Biochemist: An arginine stands between a hydrophobic patch and a glutamate on our target, the ribonuclease VapC from Verrucomicrobiota.

The target sequence is: MIHLDTNILIDLVTAHPPQVAVIREWLEEGKILTVSAVAWSEFLNGPHTLTQKDAVRAILQGGVRPFDEDHAEQASRLFHQTGRRRGSHADCMIAAAALCAREPVATRNIKDFERFIPYGLLLERVPTISDIP

The starting minibinder is: MIKKKYRKQLEKLIKKIEKAGPDDPIGKIIIKLVRKLLEGEMSARQLYAAVKLVLRFMENDDMKELMMDLLDVLDEMEEEEERERRR

The predicted pose of the binder on its target:
């Protein structure tokens, strides 16, 4: 399964051209897309219509994953291990949920999530605009 | 409950999707969603939105044509539902 960060959920709604090919490839390879409740909450706060939210939910074959105590403890560990940076709480929670499940995260904010790789986080390759053929 | 005529059309579309791409993961997703619609777990409007989204990522022309046929059925269902609500 692939855990989607909030910015990839937005790419689904907008069908942003650089990401269309990546998302198509995931779907055609039979990859199961999922999202933690944290990233879902952030997505729902955006200016999306009910129609857009319904469409994204339908595509997420892994569904919206609950965030539990084990995830919270892992998020706290990641937060402290990465310097207790103000404003990084959501990233730590998203990474923790994926790390606990041993499943990769897909995000356009590679630099923000690279910090968690030393602690076992897997990142799914997401091409930049320069990687689009 | 979905009217019998639409249920028959949706079941035929499921079979056509399976025939056009029996191992196509996108086709399998759509069939699962159509089954949810038939079971009352999803509205025609919700499925319409999902199909429109999937079309943006689809390259197979035969499958695209089937998705357009599915959208037509869903449009008819929504229009009929709208008329009945106004009565």
């Amino acid at each position: 399964m692939i855990h989607l960060d909030t910015n990839i959920l937005i790419d689904l709604v907008t069908a942003h051209p650089p990401q269309v090919a990546v998302i198509r490839e995931w779907l055609e390879e039979g990859k199961i897309l999922t999202v933690s409740a944290v990233a879902w909450s952030e997505f729902l706060n955006g200016p999306h219509t009910l129609t857009q939210k319904d469409a994204v939910r339908a595509i997420l074959q892994g569904g919206v994953r609950p965030f539990d105590e084990d995830h919270a403890e892992q998020a706290s560990r990641l937060f402290h291990q990465t310097g207790r940076r103000r404003g990084s709480h959501a990233d730590c929670m998203i990474a923790a949920a994926a790390l606990c499940a041993r499943e990769p995260v897909a995000t356009r904010n590679i630099k923000d999530f690279e910090r968690f790789i030393p602690y076992g986080l897997l990142l799914e390759r997401v091409p930049t605009i320069s990687d689009i053929p | 409950m979905i009217k019998k005529k639409y249920r028959k059309q949706l079941e035929k579309l499921i079979k056509k999707i399976e025939k056009a791409g029996p191992d196509d993961p996108i086709g399998k997703i759509i069939i699962k969603l159509v089954r949810k619609l038939l079971e009352g777990e999803m509205s025609a409007r919700q499925l319409y939105a999902a199909v429109k989204l999937v079309l943006r990522f689809m390259e197979n022309d035969d499958m695209k044509e089937l998705m357009m046929d599915l959208l037509d059925v869903l449009d008819e269902m929504e229009e009929e539902e709208e008329r009945e609500r106004r009565r």

Structural biologist: All structures and outcomes here are computational predictions, untested by experiment. Each candidate edits the parent, the best binder so far, and is compared with it.

Biochemist: What does Leu53→Phe do to the strength of the complex?

Structural biologist: It is predicted to weaken it. Leu53, on the binder's third helix, rests against the target's Ala55 and Ile59. The candidate has no reliable placement, perhaps because a rigid ring fits poorly there.

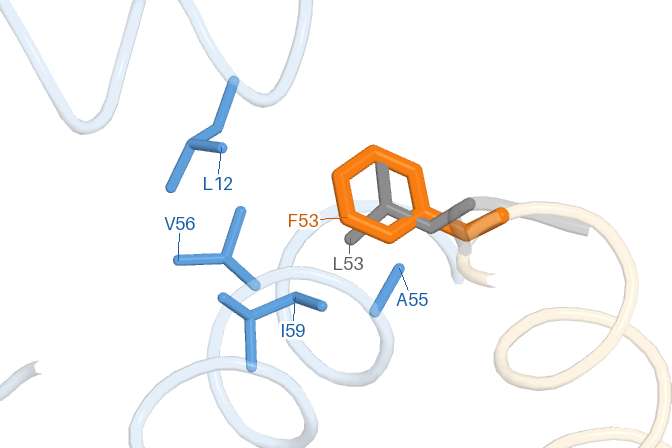
Leu53→Phe, with the old side chain gray, the new one orange, and target Leu12, Ala55, Val56 and Ile59 blue. Each close-up shows one of several predicted models, with close polar atoms joined by dashes; the text follows the consensus of the predictions, so the two can differ.

Biochemist: How does Arg56→Phe fare?

Structural biologist: Worse, by prediction. Arg56, on the same helix, hydrogen-bonds to the backbone of target Val13 and touches Ala15. Phenylalanine's ring cannot donate that bond, and the docking becomes uncertain.

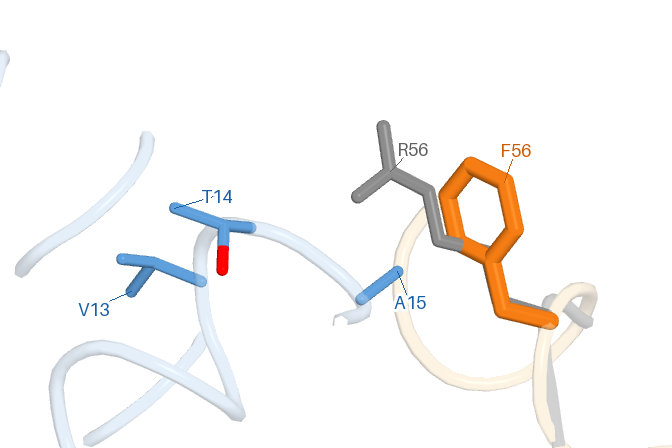
Arg56→Phe beside target Val13, Thr14 and Ala15.

Biochemist: Is binding lost with Ala50→Leu?

Structural biologist: Yes, predicted binding declines sharply. Ala50, also on the third helix, only grazes target Ala55, Ala58 and Ile59. With leucine no convincing complex emerges, suggesting little spare room.

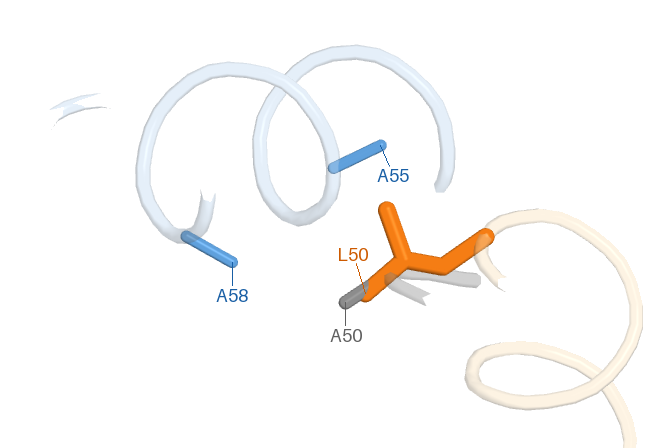
Ala50→Leu beside target Ala55 and Ala58.

Biochemist: Do Leu33→Met and Phe57→Gln together leave binding better or worse?

Structural biologist: Much worse in the model, with no dependable docking. Leu33, on the second helix, meets target Ala58; Phe57, on the third, covers target Leu12, Val20, Ile23 and Arg24. Polar glutamine seems ill suited to that greasy patch, but either edit could be responsible.

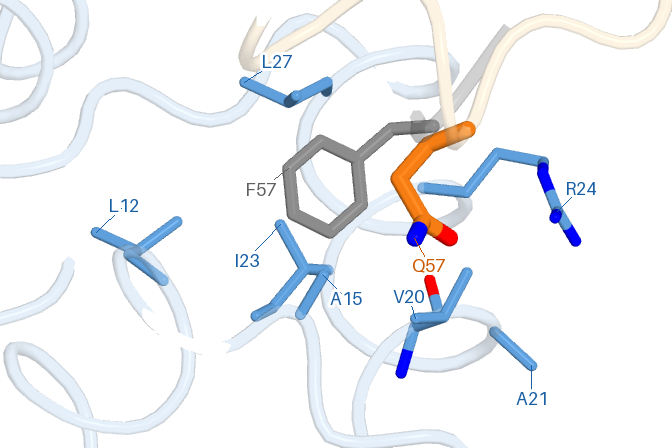
Phe57→Gln, laid onto the parent's pose, near target Leu12, Val20, Ile23 and Arg24.

Biochemist: Could Ala50→Met boost affinity?

Structural biologist: No, it is expected to reduce it. Alanine's light contacts again give way to an uncertain placement. Even a flexible side chain seems too large here.

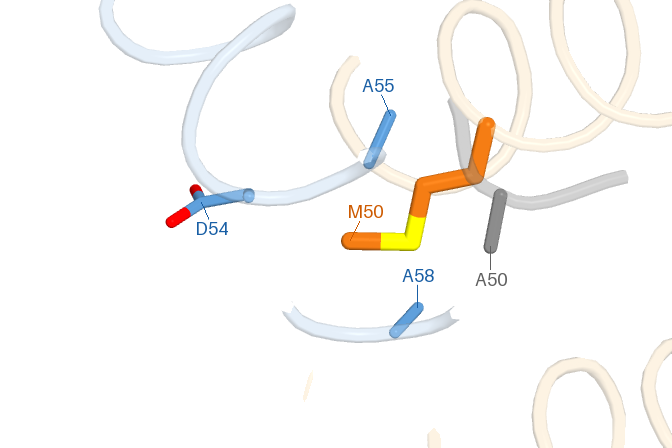
Ala50→Met beside target Asp54, Ala55 and Ala58.

Biochemist: What do Pro25→Gln and Val54→Ile do to the complex?

Structural biologist: They greatly strengthen predicted binding, making this the parent. On the second helix, Gln25 keeps proline's contacts with target Glu28 and Gly30 but loses Leu27, while binder Ile26 gains target Glu28. On the third, Ile54 settles against target Ile59, which valine only brushed. Fuller hydrophobic packing may help, though neither edit can be credited alone.

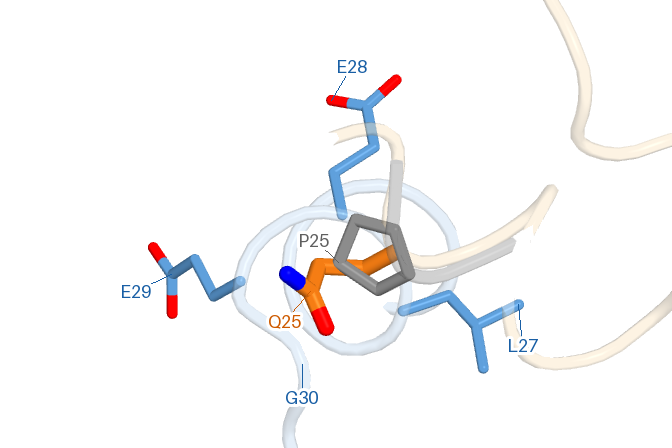
Pro25→Gln beside target Leu27, Glu28 and Gly30.

Biochemist: How does Ala49→His with Leu53→Phe fare?

Structural biologist: Far worse, as modelled. Position 49, on the third helix, trades target Ala55 for Thr51, while Phe53 gains target Leu12 and Val13 and loses Val56. Binder Ile54 leaves target Ile59, and binder Arg56 and Phe57 lose hydrogen bonds. The combined bulk may unseat the helix.

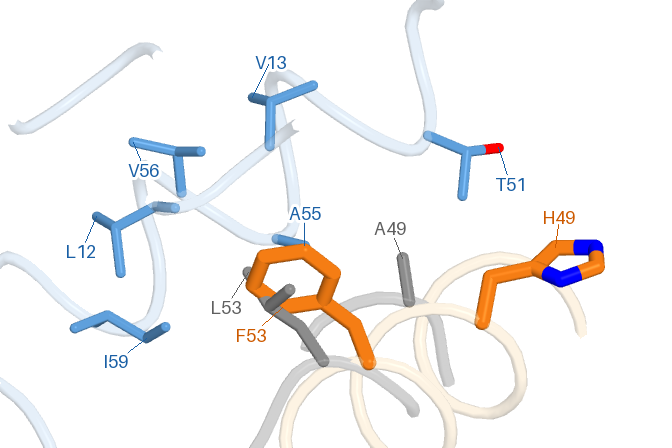
Leu53→Phe and Ala49→His near target Leu12, Val13, Thr51, Ala55 and Ile59.

Biochemist: Is binding lost with Ile54→Leu?

Structural biologist: No, it is predicted to be preserved. Leucine still meets target Ile59, and binder Phe57 picks up target Leu27. Either isomer seems adequate, and the parent keeps isoleucine.

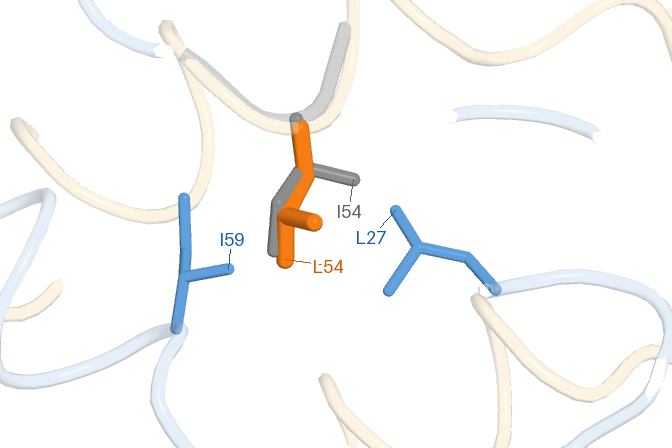
Ile54→Leu beside target Leu27 and Ile59.

Biochemist: Does Leu33→Ile leave binding better or worse?

Structural biologist: Worse, in the prediction. Both residues contact target Ala58, so the contacts don't explain it. Branching next to the backbone may suit this helical position less well.

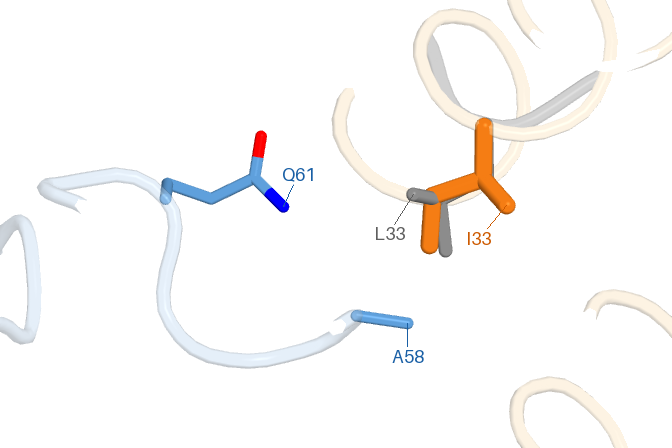
Leu33→Ile beside target Ala58 and Gln61.

Biochemist: Could Ala49→Leu raise affinity?

Structural biologist: No, computed affinity drops steeply. Like histidine, leucine touches target Thr51 instead of Ala55. Binder Leu33 also loses target Ala58, and binder Arg56 loses target Ala15. A small residue probably lets the helices sit close.

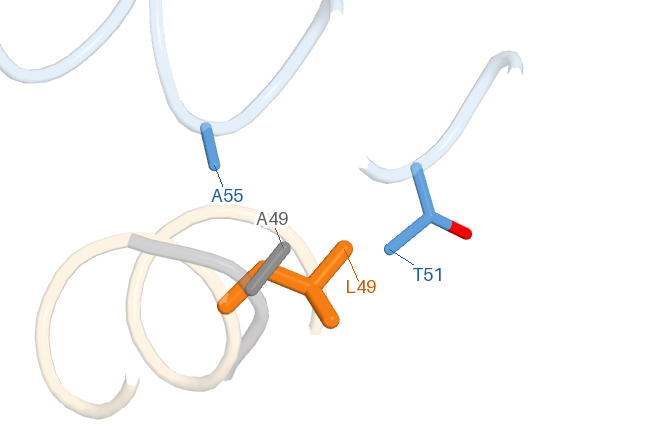
Ala49→Leu beside target Thr51 and Ala55.

Biochemist: What does Phe57→Val do to binding strength?

Structural biologist: It weakens it in the model. Phenylalanine spans target Leu12, Ala15, Val20 and Ile23, with a backbone hydrogen bond to Arg24. Valine loses that bond and touches only Val20 and Arg24. Binder Ile29 gains target Leu27, but the patch is probably underfilled.

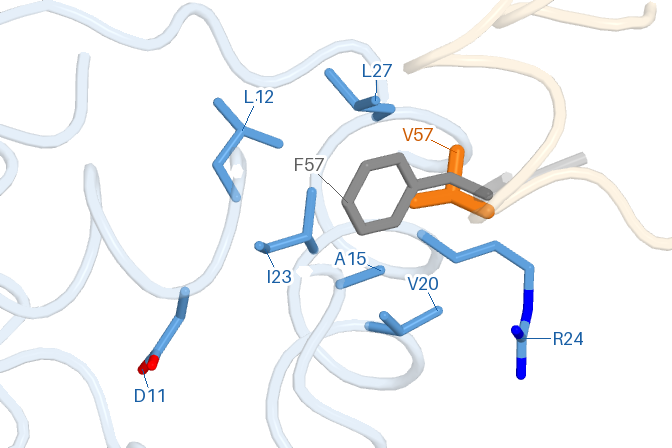
Phe57→Val near target Leu12, Val20, Ile23 and Arg24.

Biochemist: How does Glu59→Arg fare?

Structural biologist: Better, by prediction, so it becomes the parent. Glu59, in a binder loop, forms a salt bridge with target Arg24 but lies near the like charge of target Glu28. Arginine reverses this, pairing with Glu28 while still lying against Arg24. Binder Phe57 also gains target Leu27. Glu28 may be the more useful partner.

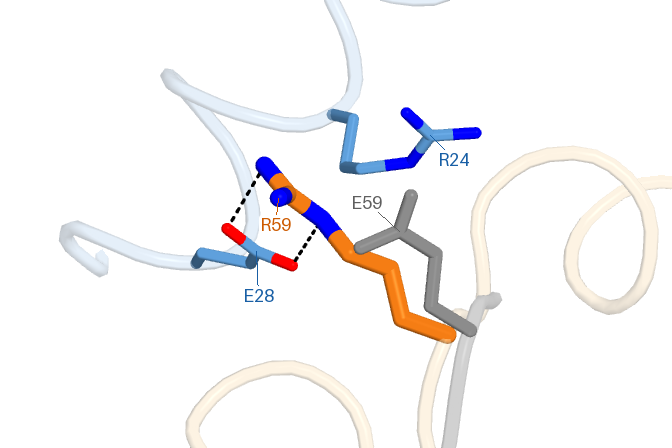
Glu59→Arg beside target Arg24 and Glu28.

Biochemist: Is binding lost with Lys32→Gln and Arg56→Thr?

Structural biologist: Yes, modelled binding declines. Binder position 32 skims target Gln61 before and after. Arg56 hydrogen-bonds to the backbone of target Val13 and Thr14 and touches Ala15, whereas short threonine merely grazes Val20. That lost reach is the likelier cause, though the edits come together.

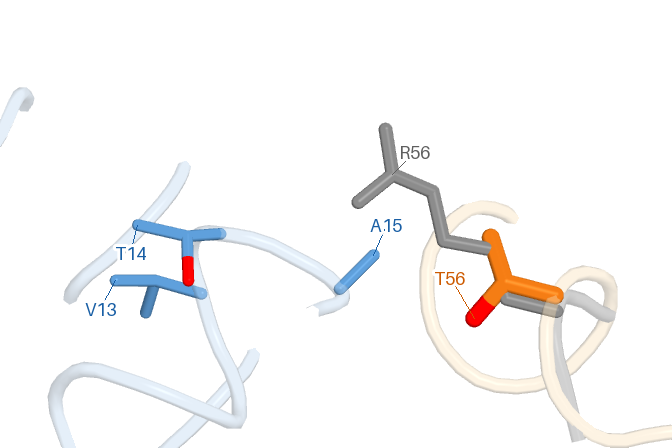
Arg56→Thr beside target Val13, Thr14 and Ala15.

Biochemist: Does Leu74→Ala leave binding better or worse?

Structural biologist: Neither; predicted binding looks about equal. On the binder's fourth helix, neither residue makes lasting contact with the target. Leucine stays.

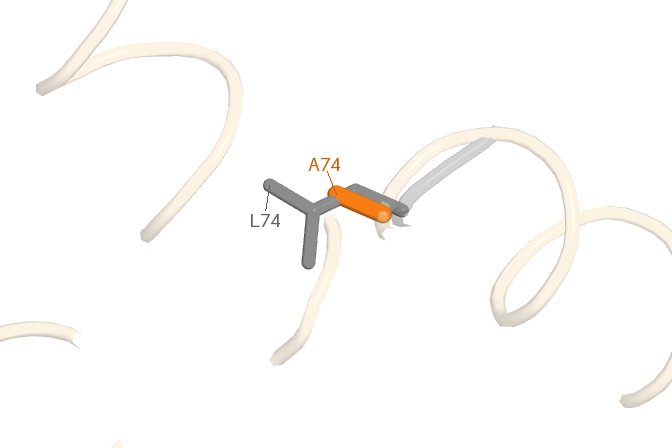
Leu74→Ala, with no target residue close enough to draw.

Biochemist: Could Leu33→Val with Ile54→Val boost affinity?

Structural biologist: No, a large drop is predicted. Val33 hardly reaches target Ala58, which leucine contacts fully, while Val54 still meets target Ile59. Both edits trim hydrophobic bulk, and their effects cannot be separated.

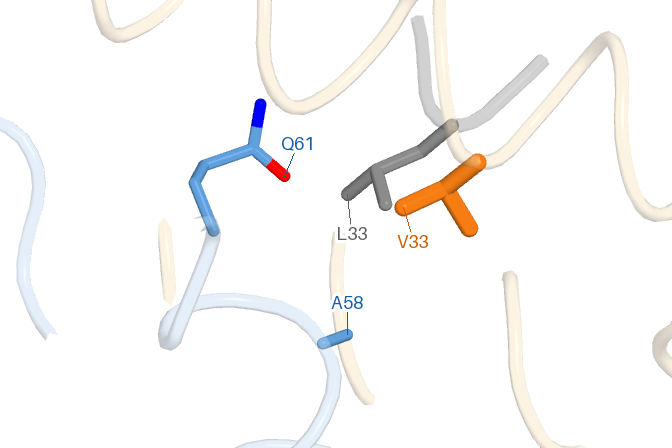
Leu33→Val beside target Ala58 and Gln61.

Biochemist: What do Ala50→Leu and Arg56→Tyr do to the complex?

Structural biologist: They are predicted to weaken it severely, leaving no trustworthy placement. Leucine may crowd target Ala55 and Ala58, which alanine just brushes, while tyrosine removes the arginine that bonds to target Val13 and Thr14. Ala50→Leu is already very costly alone in the earlier parent, so tyrosine's share is unclear.

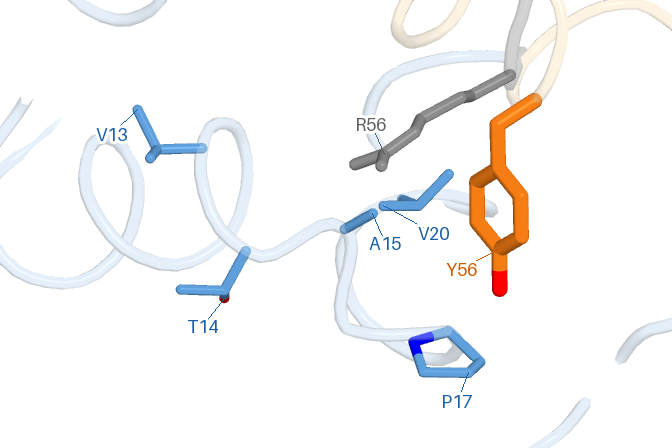
Arg56→Tyr near target Val13, Thr14 and Ala15.

Biochemist: How does Phe57→Tyr fare?

Structural biologist: Better in the model, and it is kept. The ring retains target Leu12, Val20, Ile23, Arg24 and Leu27, along with the backbone hydrogen bond to Arg24. It adds Ala15 and a hydrogen bond to the backbone of Leu12. The hydroxyl presumably supplies that bond without sacrificing hydrophobic coverage.

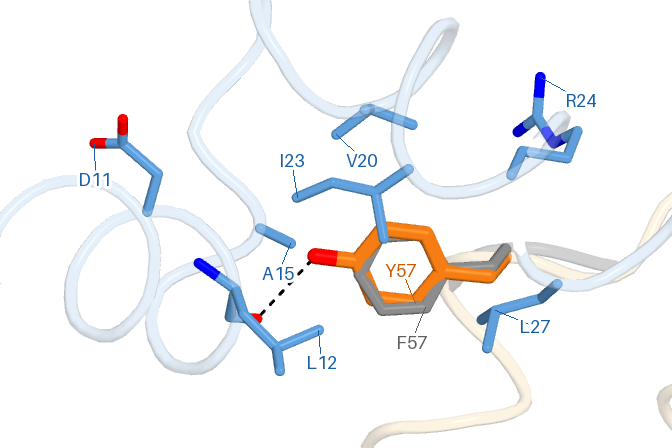
Phe57→Tyr near target Leu12, Ala15, Val20, Ile23, Arg24 and Leu27.

Biochemist: Which design is best overall?

Structural biologist: That last candidate, carrying Pro25→Gln, Val54→Ile, Glu59→Arg and Phe57→Tyr. Its interface is confidently modelled, and it is predicted to bind far better than the start.

Its sequence is: MIKKKYRKQLEKLIKKIEKAGPDDQIGKIIIKLVRKLLEGEMSARQLYAAVKLILRYMRNDDMKELMMDLLDVLDEMEEEEERERRR

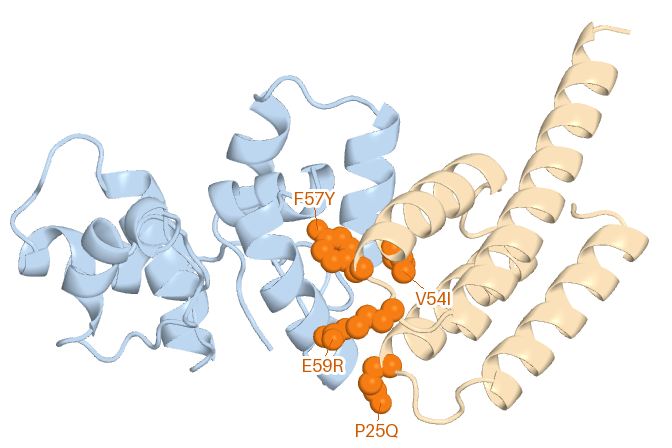
The final complex, with the target pale blue, the binder pale orange and the changed side chains as orange spheres.

Biochemist: So what does this target want from a binder?

Structural biologist: The predictions favor an interface carried by the third helix. Binder position 57 wants an aromatic ring, preferably tyrosine, over the target patch around Leu12, Val20 and Ile23. Leucine at 53 and isoleucine or leucine at 54 cover target Ile59. Arginine is favored at 56, beside target Ala15, although its hydrogen bonds are absent from the final model. Arginine at 59 pairs with target Glu28.

On the second helix, the predictions favor leucine at 33 against target Ala58. Gln25 lies against target Glu28 and Gly30, but its own contribution is unresolved.

They favor keeping alanine at binder positions 49 and 50, facing the target helix around Ala55. Avoid bulk there, phenylalanine at 53 or 56, isoleucine at 33, and shrinking the ring at 57 to a small side chain.